Designing a nanobody against a DUF2171 protein

A methionine at the very start of the target chain belongs to a site otherwise made of valines, isoleucines, alanines, glycines and glutamates. The target is a DUF2171 domain-containing protein from Novosphingobium sp. TH158, possibly just one domain of it, and the binder is a nanobody.

Target sequence: MQVVGSDGEHVGTVDGVEGERIKLTRAESGTDTDGGHRFLPIELVAAVEGDMVRLSTSAAQARQRVTAG

Starting nanobody: QVKLQESGGGLVQPGGSLRLSCASSVPSSASWDRGWYRQAPGKQRELVAGITSTGTTNYADSVKGRFTISRDDAKNTVFLQMNSLTTEDTAVYYCNAELSIDRFSLDYWGQGTQVTVSS

Folding the sequences together gives this model.
Amino acid sequence: MQVVGSDGEHVGTVDGVEGERIKLTRAESGTDTDGGHRFLPIELVAAVEGDMVRLSTSAAQARQRVTAG
Amino acid sequence: QVKLQESGGGLVQPGGSLRLSCASSVPSSASWDRGWYRQAPGKQRELVAGITSTGTTNYADSVKGRFTISRDDAKNTVFLQMNSLTTEDTAVYYCNAELSIDRFSLDYWGQGTQVTVSS
């Protein structure tokens, strides 16, 4: 399931949910969190639509909220 | 942190009415299924009313026609209008929010609000 910002830009792919966080696949990012899973706070979720999770912030803003797990 | 806060509980006479509210700290809850459950002393928690993300409602047989669930997604709030209350409605009422993401699900519960129906 794909995760997109409010602007529709791709943020990552769902790999799980833990407590109050969405776990993203690490392979999709290839970014500054290589070697660990990335997490987004569940509070950023605006909608779950078909095969997609839409966030309440832009993809760029959402990437600033990503944490290494 | 996801938090649910119930309000509107209290003491009411038989035949009376109460309106419960449950506010959520999650932004935009349109994709969440919401519900009200209750637990009387010595009994298991039971579903009272549910409302899906698409607006489909479901009620326990014991409350059909007397209770109405509704949601205001702009305020991240779900309501339970309780009419024609009887002593058998006395319980702690809990609100619930559930979100399905892919094959995974999350659910959250409020702390509960006491409803007491007594003359």

Every structure and outcome here reflects a computed view of the interface, and none is a laboratory measurement. Residues are numbered sequentially along each chain, without an antibody numbering scheme.

At the start, the nanobody's CDR3 loop lies against target residues including M1, V14, V17 and I22. Its CDR1 loop meets target E43, A47 and V48, while its first residues reach target E20 and E43. Each round makes substitutions in the nanobody, starting from the best design so far, and is judged against that design.

Round 1. What happens when P27L and S31R in CDR1 are combined with S100N and Y108D in CDR3? Result: The modelled interface deteriorates, and the starting design stays. Binder P27 rested against target E43, while binder S31 and Y108 hydrogen-bonded to the backbone of target V48 and G19, respectively. The variant cannot be placed reliably. Replacing both hydrogen-bonding residues with charged ones of very different size is a plausible cause, but no substitution is tested alone.

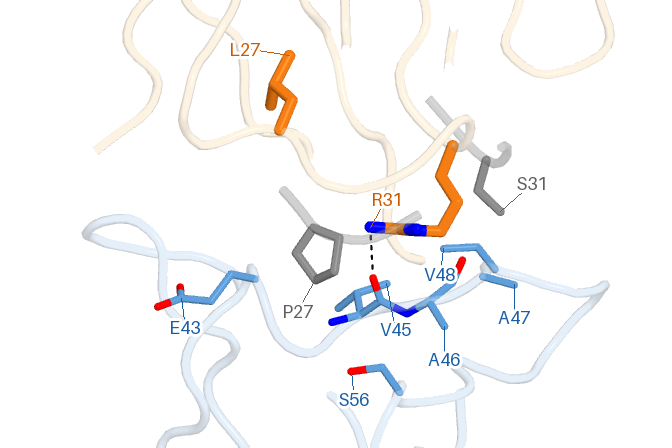
S31R and P27L near target E43, A47 and V48, with old side chains gray, new ones orange and target residues blue. The close-ups each come from a single predicted structure, whose polar contacts are dashed; the text follows the consensus of the predictions, so the two can differ.

Round 2. How does the nanobody fare with A30G in CDR1 and S100V, F104Y and S105E in CDR3? Result: It is a better predicted binder, and all four substitutions carry forward. Binder Y104 keeps the ring's contact with target G16 and V17 but gives up V14 and D15. The other new residues touch the target lightly at most. Elsewhere, binder V26 meets target E43, binder W32 gains a hydrogen bond to the backbone of target V45, and binder L99 shifts from target V48 to I42. The benefit may come from the loops settling differently, though no single substitution can claim it.

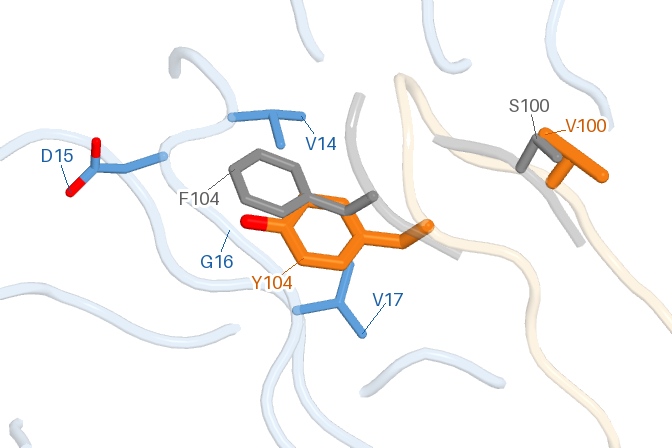
F104Y and S100V, shown with target V14, D15, G16 and V17.

Round 3. What do D102N and Y104H do within CDR3? Result: The modelled interface holds about level, and neither substitution is kept. Binder position 102 trades target M1 for V14, and the smaller, more polar H104 only grazes target V17. Meanwhile, binder I101 moves from target V14 and V17 toward V48 and V53, so gains and losses may roughly cancel.

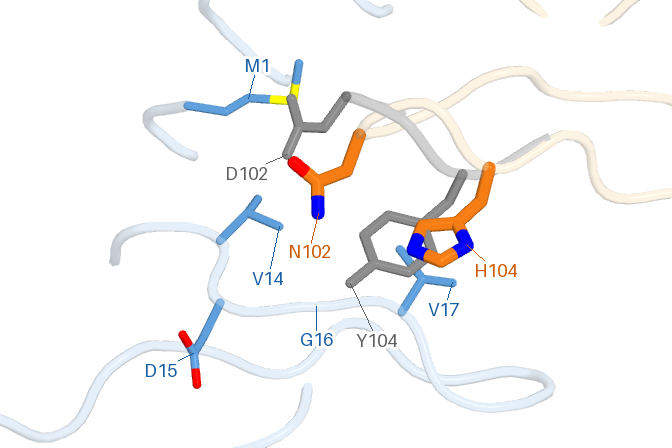
D102N and Y104H beside target M1, V14, G16 and V17.

Round 4. Suppose CDR1 takes S29D and G30D while CDR3 takes Y104T and Y108A: what follows? Result: The modelled interface deteriorates sharply, leaving no trustworthy arrangement of the two proteins. Binder Y104 had covered target G16 and V17, and binder Y108 had engaged target G19, E20 and I42. Losing both rings could be costly, as could placing negative charges beside the target's nonpolar A46 and A47.

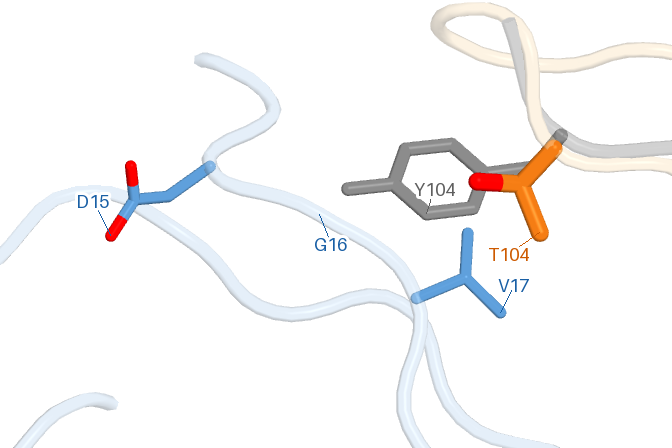
Y104T with target D15, G16 and V17.

Round 5. Where does the pair S31K and Y108V lead? Result: This is a poorer predicted binder, with no dependable position on the target. As in round 1, the binder residues that hydrogen-bonded to the backbone of target V48 and G19 change together. Lysine may be too long for the serine's place, and valine has neither the reach nor the hydroxyl of tyrosine.

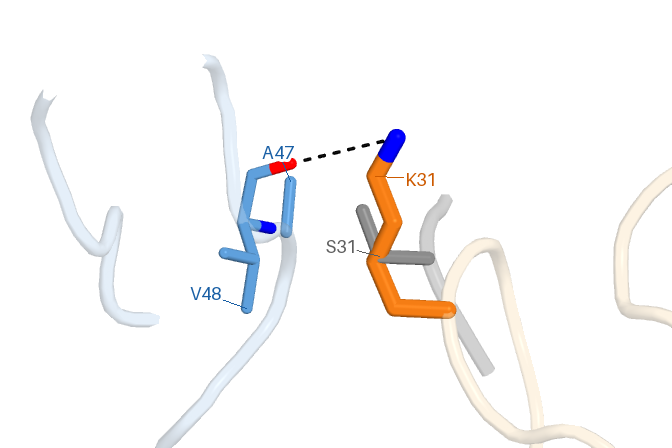
S31K next to target A47 and V48.

Round 6. What about S29D, G30Y and S31D along CDR1, together with Y108N? Result: Predicted binding is far poorer, and the variant's placement is too uncertain to read contacts from. The small binder residues at 29 to 31 lay along target A46, A47 and V48. That close approach probably leaves little room for a ring or for the water that charged groups need, although the loss of binder Y108 could also be responsible.

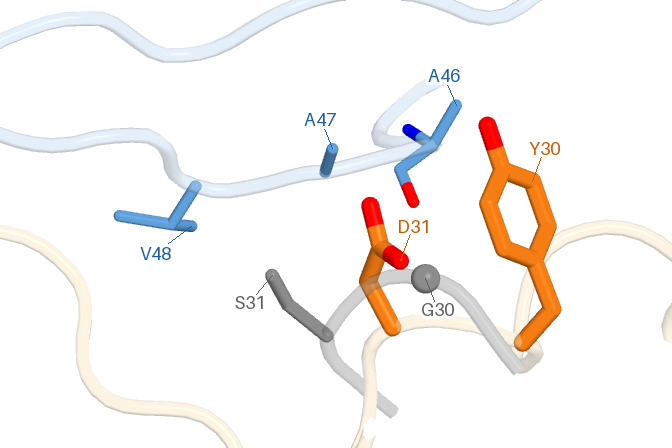
S31D and G30Y alongside target A46, A47 and V48.

Round 7. How do Y104A and Y108L, which exchange two CDR3 rings for aliphatic side chains, affect the design? Result: The modelled interface deteriorates. Binder A104 keeps target V17 but loses G16. Binder L108 still touches target E20, without the packing against I42 or the hydrogen bond to G19. Binder V2 also loses its hydrogen bond to target E20. Binder W32 and L106 now reach target I42, but apparently cannot make up for what the tyrosines supplied.

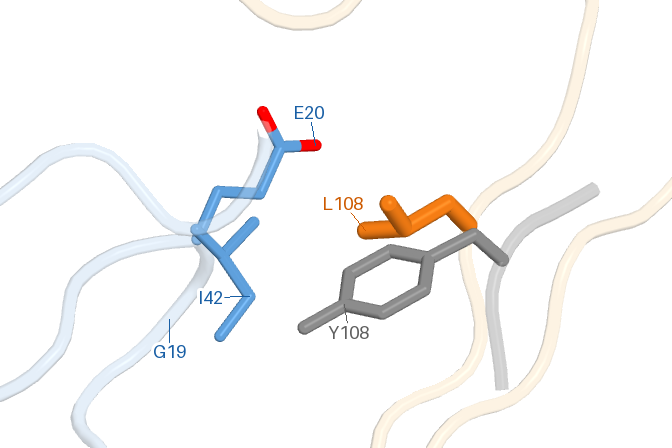
Y108L with target G19, E20 and I42.

Round 8. What comes of V100I and I101V, which swap two neighbours in CDR3? Result: The swap gives a poorer predicted binder. Binder position 100 only brushes target V48 either way. Binder V101, one carbon smaller than isoleucine, holds target V14 and V17 but no longer reaches I22 or I42. This suggests that position 101 needs enough bulk to fill the hydrophobic patch, and that bulk next door does not compensate.

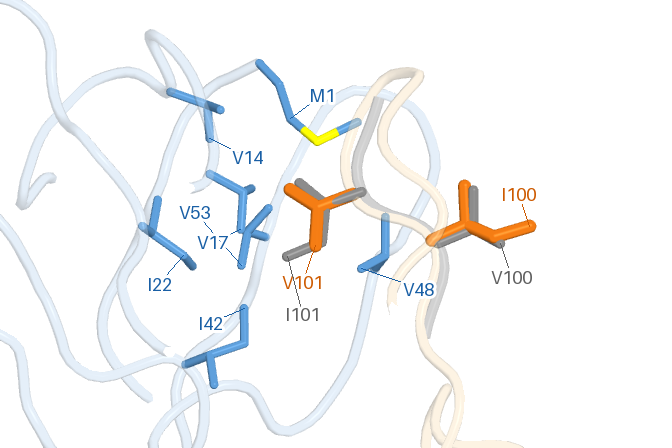
I101V and V100I with target V14, V17, I22, I42 and V48.

Round 9. What is the effect of G30E in CDR1 with L99M in CDR3? Result: The modelled interface deteriorates. Binder E30 gains packing against target A47, but brings its negative charge close to target E49. Binder M99 keeps target V45 and exchanges I42 for V48, and the hydrogen bond from binder W32 to target V45 disappears. Charge repulsion, altered packing or both could account for the decline.

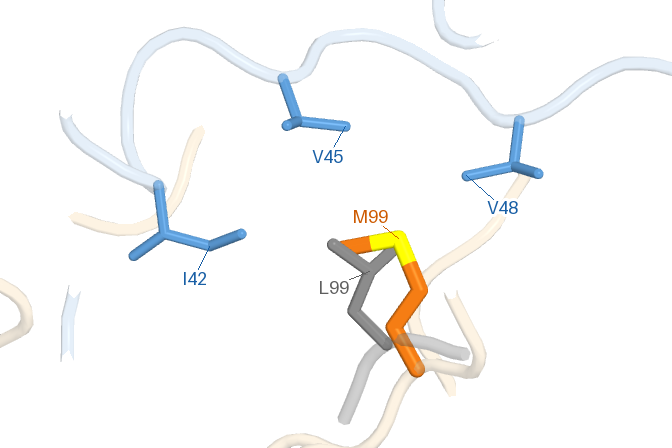
L99M among target I42, V45 and V48.

Round 10. How does CDR3 respond to L99R, D102H, Y104H and L106A? Result: The variant is a much poorer predicted binder and finds no reliable fit. Binder L99 had lain against target I42 and V45, and binder L106 against target V17. Since Y104H was tolerated in round 3, suspicion falls more on the leucine substitutions: one brings charge to a nonpolar surface, and the other removes most of a hydrophobic side chain.

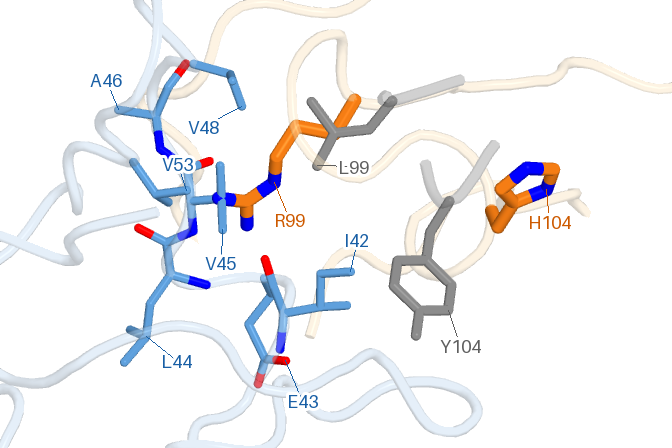
L99R and Y104H overlaid on the earlier design's pose, with target I42, V45 and V48.

Round 11. What would you expect from S31T in CDR1 and D102N in CDR3? Result: The modelled interface deteriorates greatly, and no convincing complex emerges. Binder S31 had nestled against target A47 and V48, hydrogen-bonding to the latter's backbone. D102N was part of the neutral round 3, which points toward S31T. Threonine keeps a hydroxyl, but its extra methyl group may not fit so near the target's main chain.

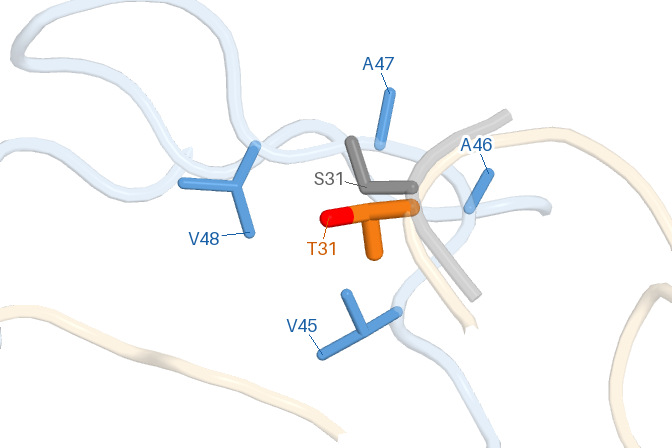
S31T beside target V45, A46, A47 and V48.

Round 12. What changes with T52S in CDR2 and I101W in CDR3? Result: The modelled interface improves, and both substitutions enter the best design so far. Binder W101 retains target V14, V17 and I22, gives up I42, and adds M1, V48 and V53. Binder D102 and S31 cease packing against target M1 and V48, respectively. Binder position 52 has no consistent contact before or after, so the broad indole ring covering more hydrophobic surface is the likelier explanation.

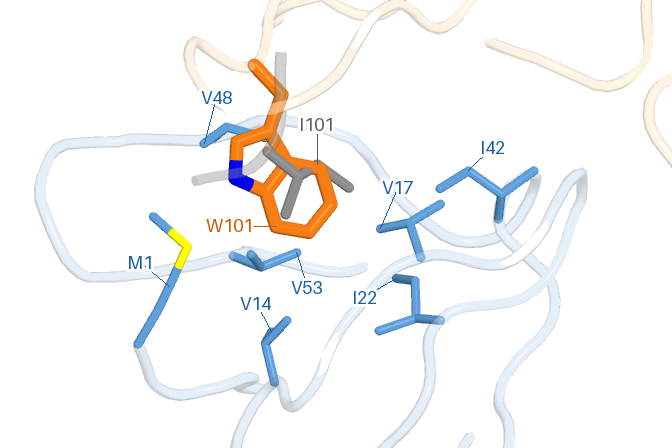
I101W amid target M1, V14, V17, I22, I42, V48 and V53.

Round 13. Where do V26N, S29F and G30I in CDR1, plus W101K, take the design? Result: It becomes a far poorer predicted binder, whose position on the target is unresolved. Lysine puts a charge where binder W101 covered the target's nonpolar cluster, probably a bad match. The variant also replaces binder V26, which touched target E43, and adds bulk near target A46, so the damage may have several sources.

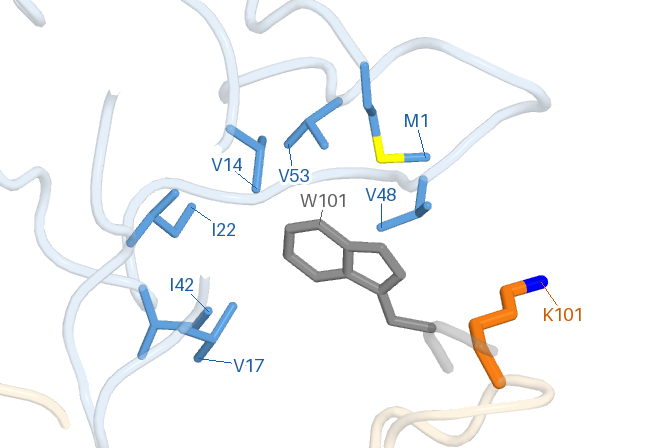
W101K overlaid on the earlier design's pose, with target M1, V14, V17, I22, V48 and V53.

Round 14. How do T54D and T56R in CDR2 work out alongside V100R and W101I? Result: The modelled interface deteriorates. The CDR2 residues make no lasting contact, and binder R100 merely skims target V48, as valine did. Binder I101 touches target V17, I22 and I42 but lacks the tryptophan's reach to M1, V14, V48 and V53. This supports a preference for a large hydrophobic residue here, though the new charges may contribute.

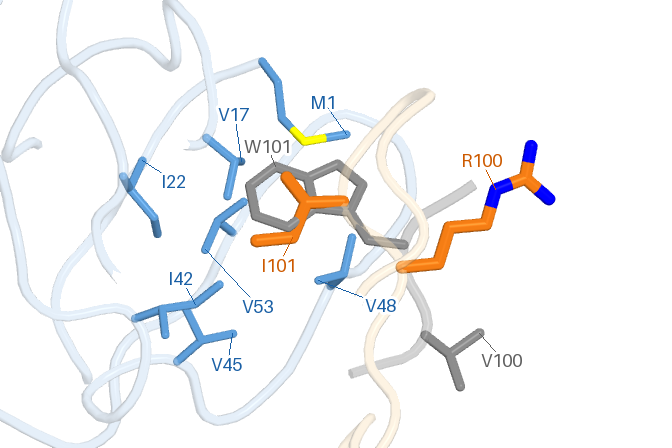
W101I and V100R with target M1, V17, I22, I42 and V48.

Round 15. What follows from S53G and T54S, both in CDR2? Result: The design is a better predicted binder, and both substitutions are kept. Neither binder position touches the target consistently, before or after, so the contacts do not explain the gain.

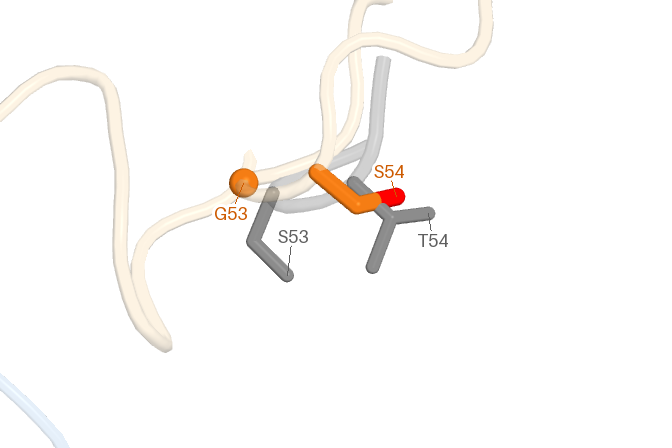
S53G and T54S, with no target residue near enough to draw.

Round 16. What happens with P27L in CDR1 and D102G in CDR3? Result: The modelled interface deteriorates severely. Binder P27 only grazed target E43 and V45, whereas L27 sits against target A46. Binder position 102 has no stable contact in either form, and binder W101 and L106 even gain packing against target I42 and V17, respectively. Contacts alone do not account for the drop. Removing a proline and adding a glycine may loosen the loops.

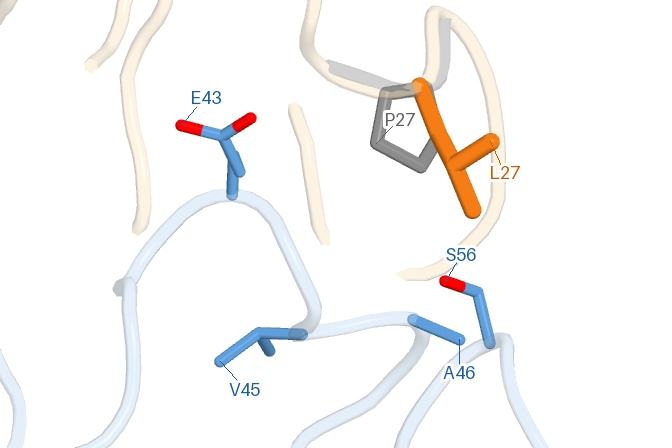
P27L near target E43, V45, A46 and S56.

The best design overall comes from round 15 and carries A30G, T52S, S53G, T54S, S100V, I101W, F104Y and S105E. It is a far better predicted binder than the starting nanobody, and its interface is modelled with moderate confidence.

Final nanobody: QVKLQESGGGLVQPGGSLRLSCASSVPSSGSWDRGWYRQAPGKQRELVAGISGSGTTNYADSVKGRFTISRDDAKNTVFLQMNSLTTEDTAVYYCNAELVWDRYELDYWGQGTQVTVSS

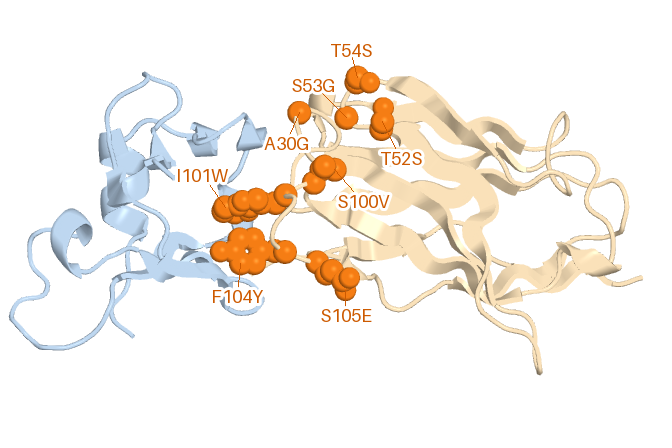
The whole final complex, with the target pale blue, the binder pale orange and side chains that differ from the start as orange spheres.

So what does this target want from a binder? The predictions favor a large hydrophobic side chain at binder position 101, where tryptophan spans target M1, V14, V17, I22, V48 and V53. Around it, they favor binder L99 against target I42 and V45, and a ring at binder position 104 over target G16 and V17.

They also favor hydrogen bonds to the target's backbone: from binder S31 to target A46 and V48, from binder W32 to target V45, and from binder Y108 to target G19. Every variant replacing S31 or Y108 is a poorer predicted binder, although each carries other substitutions too. Binder Q1, V2 and V26 complete the interface at target E20 and E43.

On this evidence, the predictions favor keeping binder positions 29 to 31 small and uncharged, and keeping proline at 27. They argue against charge at binder positions 99 and 101, an acidic side chain near target E49, and trading the CDR3 rings for small side chains.